# Designing a minibinder for a TF-B3 domain

A protein surface that mixes oily side chains, charged groups and exposed backbone poses a problem of chemistry. A partner has to fit the nonpolar parts while compensating any polar group that it takes away from water. The site studied here is such a surface, made mostly of strands and loops, on a TF-B3 domain-containing protein from Tripterygium wilfordii. Every structure and every effect on binding described here comes from computation, not from experiment.

Target sequence: MAFFEKTLTSTDVEKRLSIPTRCFAHFKGRIEGTHAVGLKVKDDKGQLMTFCCTTRKKGYKKPVFTKGWREYVRRKKLRAGDKIVFQPSGDEDGGVVYKIEAKRRITILGPQVWCNVSDA

The starting design is a 77-residue minibinder with three helices.

Starting sequence: QNKSLKDALEFLENRGEFESEENAIDIYNIIYSAYEEQKKKFAKSKSSEAAEQIELLEKLLALISIKIEKFKEEKKQ

Modelled complex:
Amino acid sequence: MAFFEKTLTSTDVEKRLSIPTRCFAHFKGRIEGTHAVGLKVKDDKGQLMTFCCTTRKKGYKKPVFTKGWREYVRRKKLRAGDKIVFQPSGDEDGGVVYKIEAKRRITILGPQVWCNVSDA
Amino acid sequence: QNKSLKDALEFLENRGEFESEENAIDIYNIIYSAYEEQKKKFAKSKSSEAAEQIELLEKLLALISIKIEKFKEEKKQ
Repeated sequence: MAFFEKTLTSTDVEKRLSIPTRCFAHFKGRIEGTHAVGLKVKDDKGQLMTFCCTTRKKGYKKPVFTKGWREYVRRKKLRAGDKIVFQPSGDEDGGVVYKIEAKRRITILGPQVWCNVSDA
Repeated sequence: QNKSLKDALEFLENRGEFESEENAIDIYNIIYSAYEEQKKKFAKSKSSEAAEQIELLEKLLALISIKIEKFKEEKKQ
């Protein structure tokens, strides 16, 4: 089951989401011998999106999220240091659907807590 | 420290949400503990820094109370 949490880097926010290494096999399997696949992803409000999951054509073939992910970043105004939670949500017409949540850390004089990020 | 509190307040006022009523209550209690500690510090020091922190924490607690009540209203709907 593909499940990961990731604290976003500047590159993740500005260019493409780099997939954690432990999840490579799952996402490479979804590409199924091509360079790209559209993943169905729901946000915390149930809004359906399509994230393009691709590999590089040359060199090390690391799966990344590109189109769709960048639109999500812009809509939520995510920044480096924010965290995403990405997990399977179930099956629907057309295969596996994923769920994504975005969280931002706030600091209260010492303790830190994570809160969900709504649309901008 | 006051920048962090101002940033948290702005975030929660505009864009922050909680996962659930229970999560909101847990965070409220974390903030409440910090608030009680700052009141003790202010009583000893009378510093303007502690006074400002108390004011910001009070605003955070009030804001989160409103968000908790919205969960209760949504359950009734």

Each trial makes one mutation in the binder and compares the result with the best design so far.

## Helices 1 and 2

Trial 1. Is L12S predicted to give the target a stronger partner than the starting design?

Prediction: No, a much weaker one. L12, in helix 1, packs against the target's strand residues I106 and C115. With serine there, the binder has no reliable modelled placement, so no new contacts can be described. A small polar side chain probably cannot replace leucine's cover of this nonpolar patch.

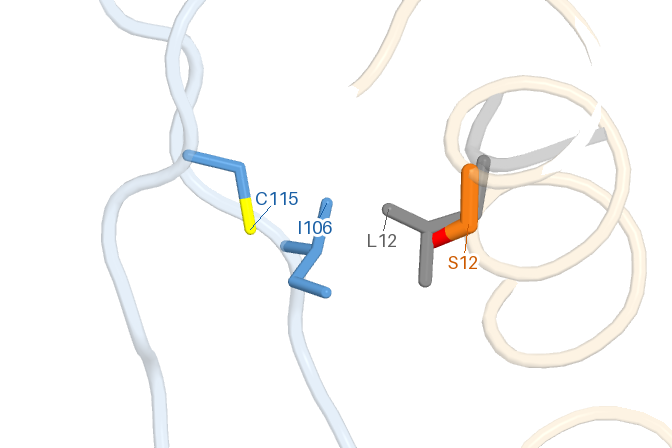
L12S beside target I106 and C115, with the old side chain in gray, the new one in orange and target residues in blue. Each close-up shows one of several predicted models, with close polar atoms joined by dashes; the text follows the consensus of the predictions, so the two can differ.

Trial 2. Is I31M expected to compromise binding relative to the starting design?

Prediction: Yes, severely. I31, in helix 2, rests against the target's I108, and the methionine variant yields no trustworthy arrangement of the complex. Both side chains are hydrophobic, so the compact, branched shape of isoleucine may be what matters.

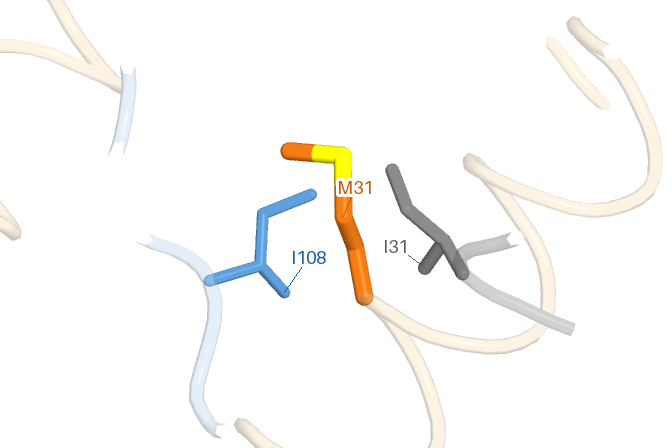
I31M with target I108.

Trial 3. Is the S4D variant predicted to be the better binder here?

Prediction: Yes, it is predicted to bind better. S4, early in helix 1, only grazes the target's T107, whereas aspartate packs against it. That fuller contact may explain the gain, and an acidic residue near the start of a helix can also stabilise the helix. S4D is carried forward.

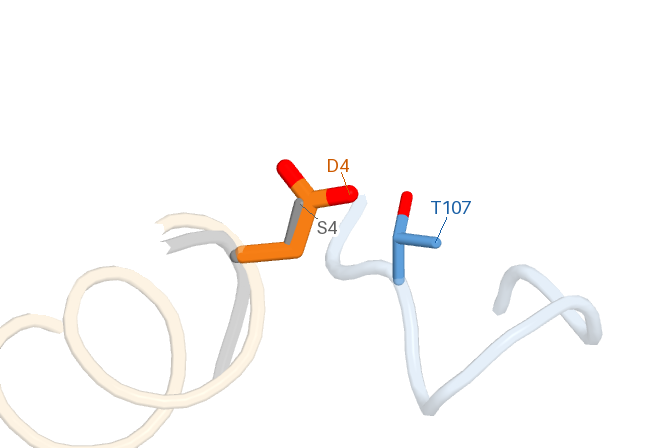
S4D with target T107.

## The end of helix 1, the loop and helix 3

Trial 4. How would you characterise the predicted effect of R15S on binding?

Prediction: Neutral, with binding about the same. R15, at the end of helix 1, hydrogen-bonds to the backbone of the target's K76 and S118 and packs on A120, but it also sits near the target's positive R104. Serine keeps only the backbone-to-backbone bond with S118.

Elsewhere, binder L57 gains contact with target L109, while binder E17 loses its salt bridge to K45, its packing on S118 and its proximity to the acidic D44. Relief from like charges may offset the lost contacts. The mutation is not kept.

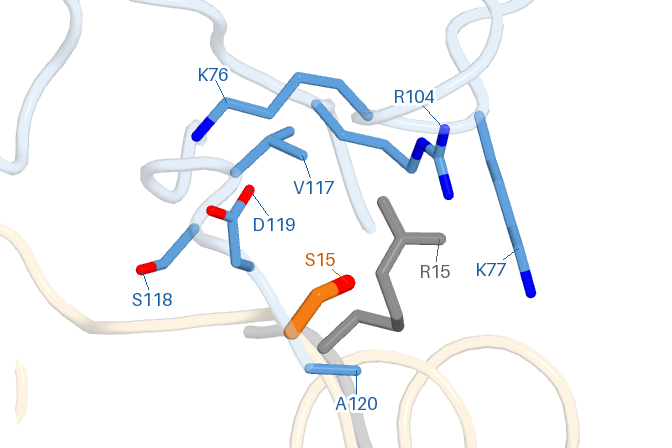
R15S with target residues including K76, R104, S118 and A120.

Trial 5. Should Q53N give the target a stronger partner than the best design so far?

Prediction: Yes, a stronger partner. Position 53, in helix 3, packs against the target's L109 as either glutamine or asparagine. The shorter amide may fit more comfortably, although the contacts do not reveal why. The best design so far is now S4D/Q53N.

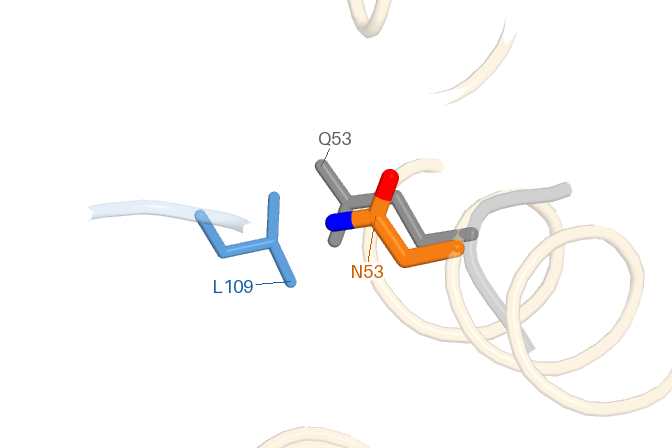
Q53N with target L109.

Trial 6. Is E19D expected to compromise binding?

Prediction: No, it matches the best design so far. E19, in the loop after helix 1, forms a salt bridge with the target's K103 while lying near the negative E101. Aspartate retains both relationships and adds a hydrogen bond to target N116. The extra bond brings no clear benefit, and E19 stays.

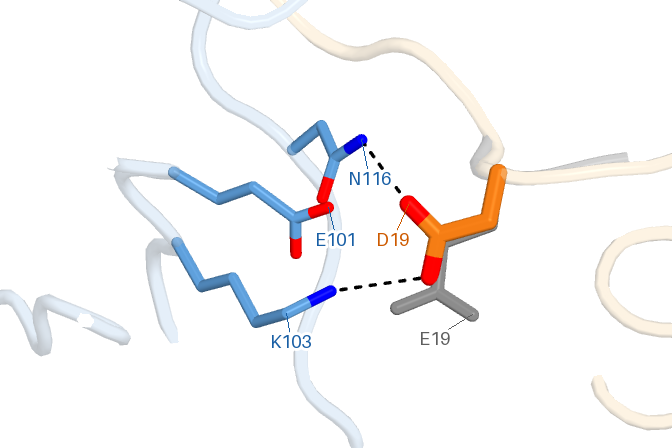
E19D with target E101, K103 and N116.

## Facing the target's I106, I108 and L109

Trial 7. Is the A8F variant predicted to be the better binder?

Prediction: No, it is predicted to be far worse. A8, in helix 1, sits against the target's I106. Phenylalanine reaches I108 and C115 as well, but binder L12 loses contact with I106, R15 loses a hydrogen bond to the S118 backbone, and E19 moves away from E101. The ring probably crowds a tight space and shifts its neighbours, so touching more of the target need not mean fitting it better.

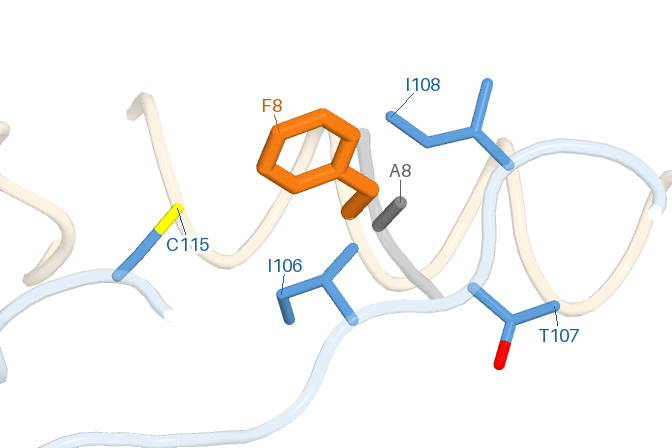
A8F with target I106, T107, I108 and C115.

Trial 8. What effect is F11E predicted to have on binding to the target?

Prediction: Strongly unfavourable. F11, in helix 1, lies across the target's R104, I106, C115 and V117. Glutamate still touches R104 and I106 and makes a salt bridge with R104, but it gives up C115 and V117. Binder F18 also loses contact with C115. The ion pair apparently cannot make up for the broad nonpolar face of the ring.

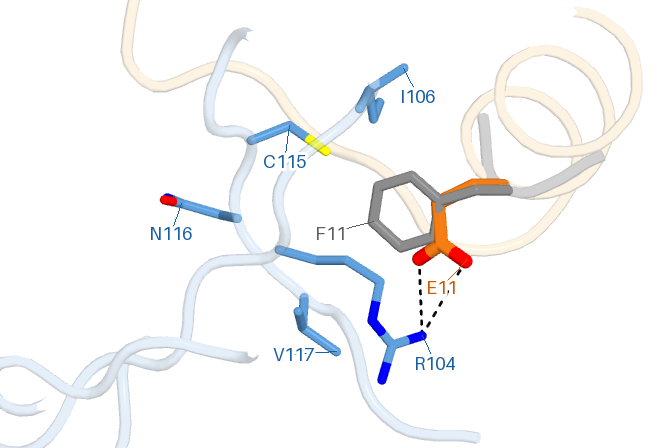
F11E with target residues including R104, I106, C115 and V117.

Trial 9. Would L5A be expected to give the target a stronger partner?

Prediction: No, a weaker one. L5, in helix 1, packs on both I108 and L109 in a target loop. Alanine touches only L109, and although binder L57 now packs there too, the contact with I108 is gone. Leucine's reach across both residues seems to be valuable.

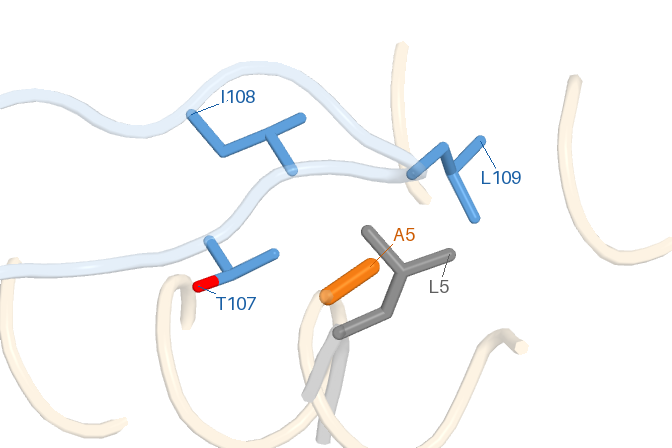
L5A with target T107, I108 and L109.

Trial 10. Is N53R predicted to compromise binding relative to the best design so far?

Prediction: Yes, and by a large margin. Arginine packs on the target's L109, as asparagine does, while binder R15 loses a hydrogen bond to the S118 backbone. These contacts hardly explain so large a drop. Taken with Q53N, the result suggests that a short, uncharged side chain suits this spot beside a leucine.

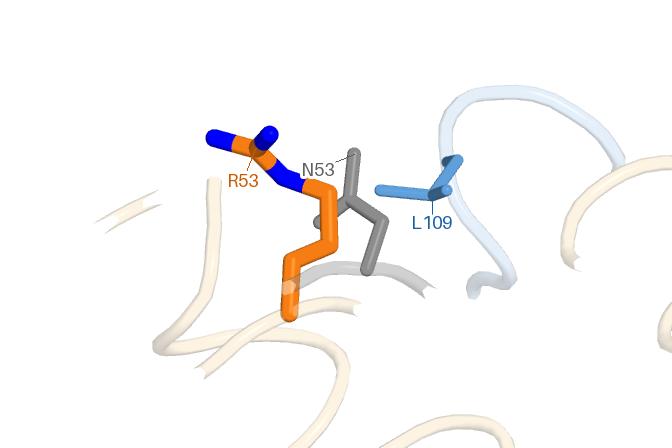
N53R with target L109.

Trial 11. Is the L57F variant predicted to be the better binder here?

Prediction: No, it is predicted to be much worse. L57, in helix 3, only skims the target's I108 and L109. Phenylalanine packs against both, and binder I30 picks up a contact with target V113. The added contacts do not account for the decline, though the rigid ring may disturb how the helices fit around the target loop.

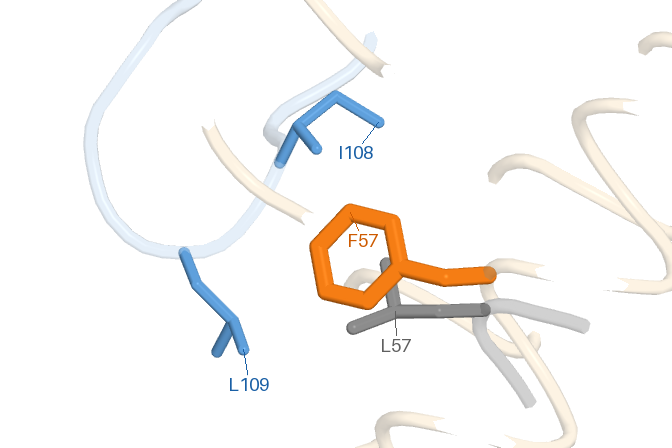
L57F with target I108 and L109.

## Along helices 1 and 2

Trial 12. How would you describe the predicted effect of N14Q?

Prediction: Neutral, with binding essentially unaltered. N14, in helix 1, makes only glancing contact with the target's S118, and so does glutamine. Lengthening an amide at the margin of the interface seems to matter little. N14 is retained.

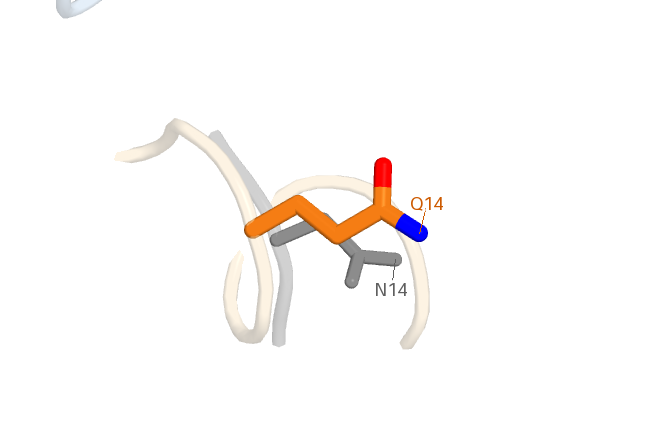
N14Q, with no target residue near enough to be drawn.

Trial 13. Is F11Q predicted to give the target a stronger partner than the best design so far?

Prediction: No, a far weaker one. The ring's packing on target R104, I106, C115 and V117 gives way to a complex that cannot be modelled with confidence. Glutamine is uncharged, so the charge of glutamate is unlikely to be the whole explanation for trial 8. Both results point to a need for a large hydrophobic side chain.

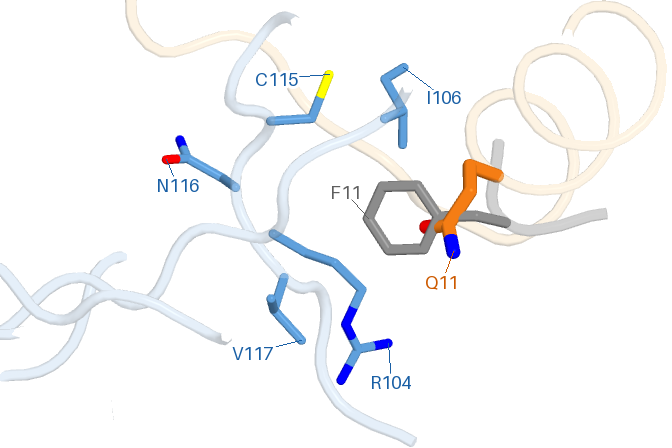
F11Q with target residues including R104, I106, C115 and V117.

Trial 14. Is I31F expected to compromise binding?

Prediction: Yes, it compromises it. Phenylalanine keeps isoleucine's contact with the target's I108 and extends to I106, while binder I30 also comes to touch I108. The predicted loss is smaller than with methionine, but neither replacement equals isoleucine. Again, shape appears to count for more than added nonpolar contact.

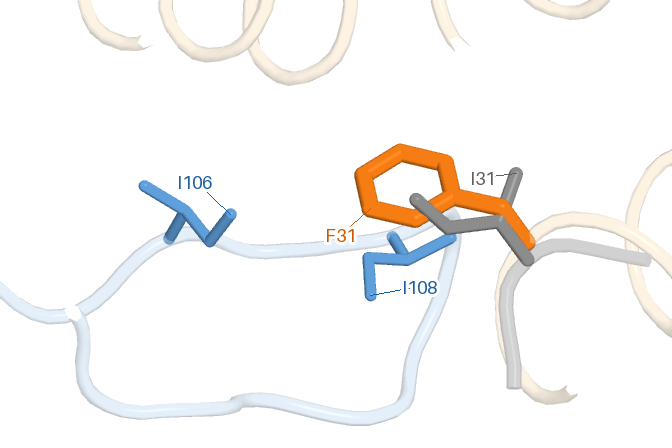
I31F with target I106 and I108.

Trial 15. Is the I30T variant predicted to be the better binder?

Prediction: No, the two are predicted to be comparable. I30, in helix 2, packs on the target's P111, and threonine packs on V113 instead. One small contact seems to substitute for another, making this position more tolerant than its neighbour I31. I30 stays.

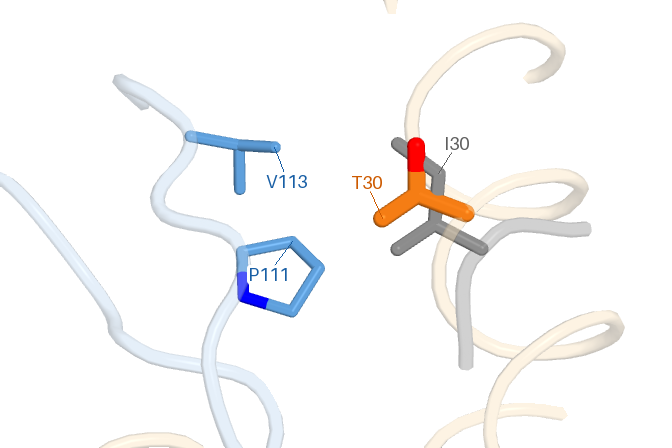
I30T with target P111 and V113.

## The loop and both ends of helix 1

Trial 16. How would you characterise the predicted effect of E19G on binding?

Prediction: Neutral, with little change. Glycine removes both the salt bridge to the target's K103 and the like charge near E101, leaving only a faint contact with N116. The attraction and repulsion may roughly cancel, which also fits the neutral prediction for E19D. The mutation is not adopted.

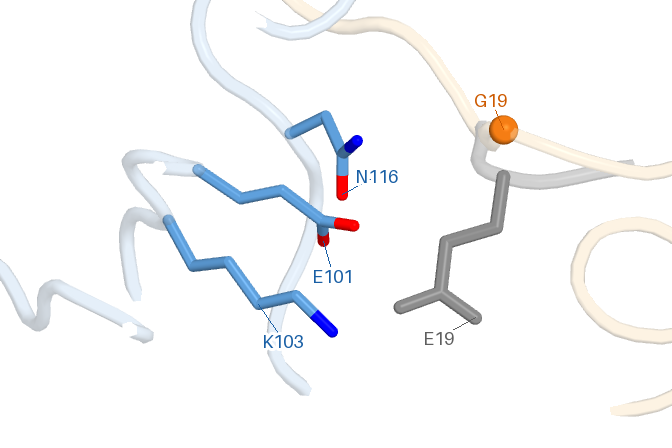
E19G with target E101, K103 and N116.

Trial 17. Should R15Q give the target a stronger partner than the best design so far?

Prediction: Yes, a stronger partner. Glutamine preserves arginine's hydrogen bonds with the target's K76 and S118 and its packing on A120. It adds packing on V117 and removes the positive charge near R104, although binder L12 loses contact with I106.

Serine also removed that charge, but it gave up most of the contacts and was predicted only to break even. Glutamine probably gains by shedding the repulsion while keeping the bonds. The best design so far becomes S4D/R15Q/Q53N.

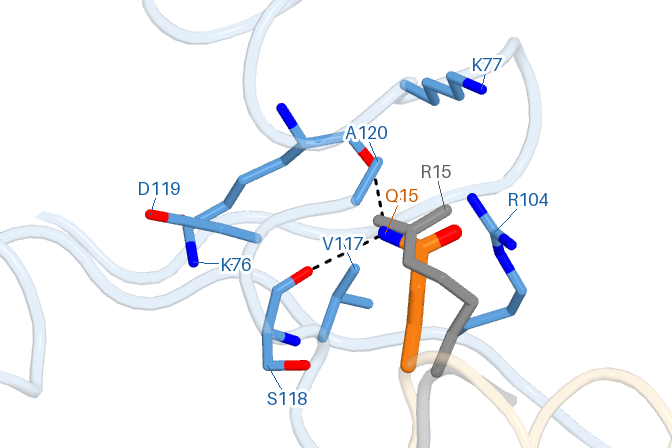
R15Q with target residues including K76, R104, V117, S118 and A120.

Trial 18. Is E17Q expected to compromise binding?

Prediction: No, it matches the best design so far. E17, in the binder's loop, pairs with the target's K45 but also lies near the negative D44. Glutamine loses both charge interactions, keeping the backbone-to-backbone hydrogen bond with N116 and the packing on S118. As at position 19, opposing charge effects may balance. E17 remains.

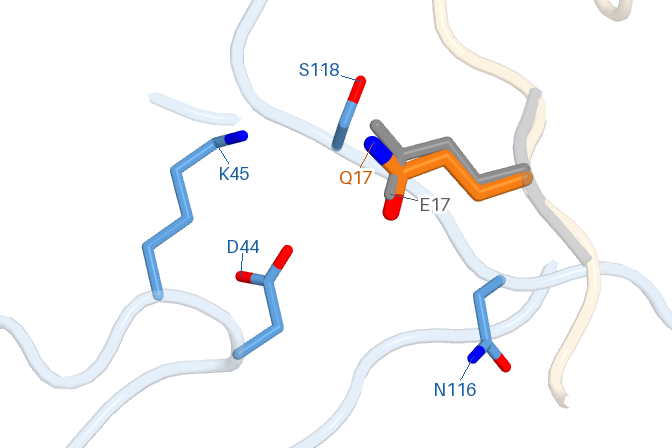
E17Q with target D44, K45, N116 and S118.

Trial 19. Is the L5N variant predicted to be the better binder here?

Prediction: No, it is predicted to be worse. Asparagine trades leucine's packing on the target's I108 and L109 for a hydrogen bond to the L109 backbone. Binder L12 regains contact with I106 and L57 packs on L109, but these changes evidently do not compensate. As with alanine, the likely cost is lost hydrophobic cover of the target loop.

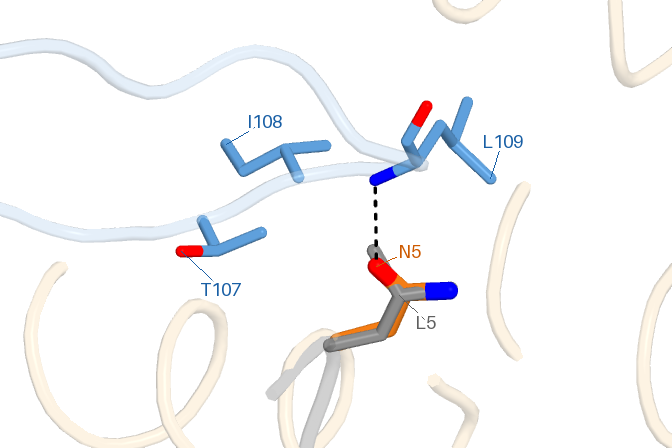
L5N with target T107, I108 and L109.

## The whole interface

The best design overall is S4D/R15Q/Q53N. Its complex is modelled with confidence, and it is predicted to bind far better than the starting design.

Final sequence: QNKDLKDALEFLENQGEFESEENAIDIYNIIYSAYEEQKKKFAKSKSSEAAENIELLEKLLALISIKIEKFKEEKKQ

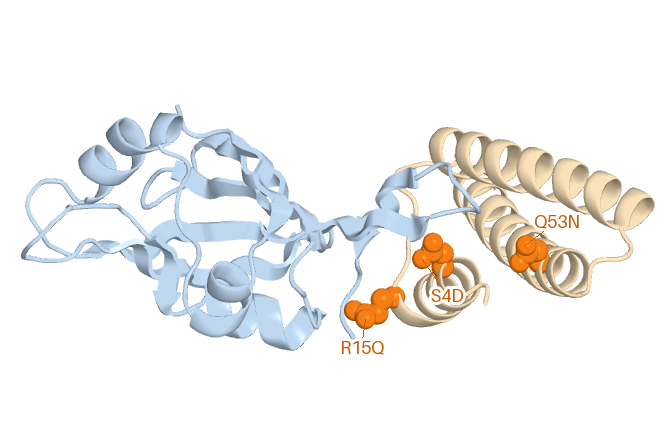
The final complex, with the target in pale blue, the binder in pale orange and the side chains changed by S4D/R15Q/Q53N as orange spheres.

## What this target wants from a binder

The predictions favour a closely fitted hydrophobic centre. Binder F11 supplies a broad ring over target R104, I106, C115 and V117, and L12 needs to stay nonpolar beside it. L5 spans target I108 and L109, while the branched I31 fits against I108. Position 8 is favoured as a small alanine, and position 57 as leucine.

Around that centre, the predictions favour aspartate at binder position 4 against target T107 and a short, neutral amide at 53 beside L109. At 15 they favour glutamine, which reaches the backbone of target K76 and S118 without placing a positive charge near R104. Binder positions 14, 17, 19 and 30 tolerate the substitutions tried, and the loop's salt bridges appear individually dispensable.

The changes to avoid, on these predictions, are polar replacements at 5, 11 or 12, shrinking L5 to alanine, phenylalanine at 8, 31 or 57, methionine at 31 and arginine at 53.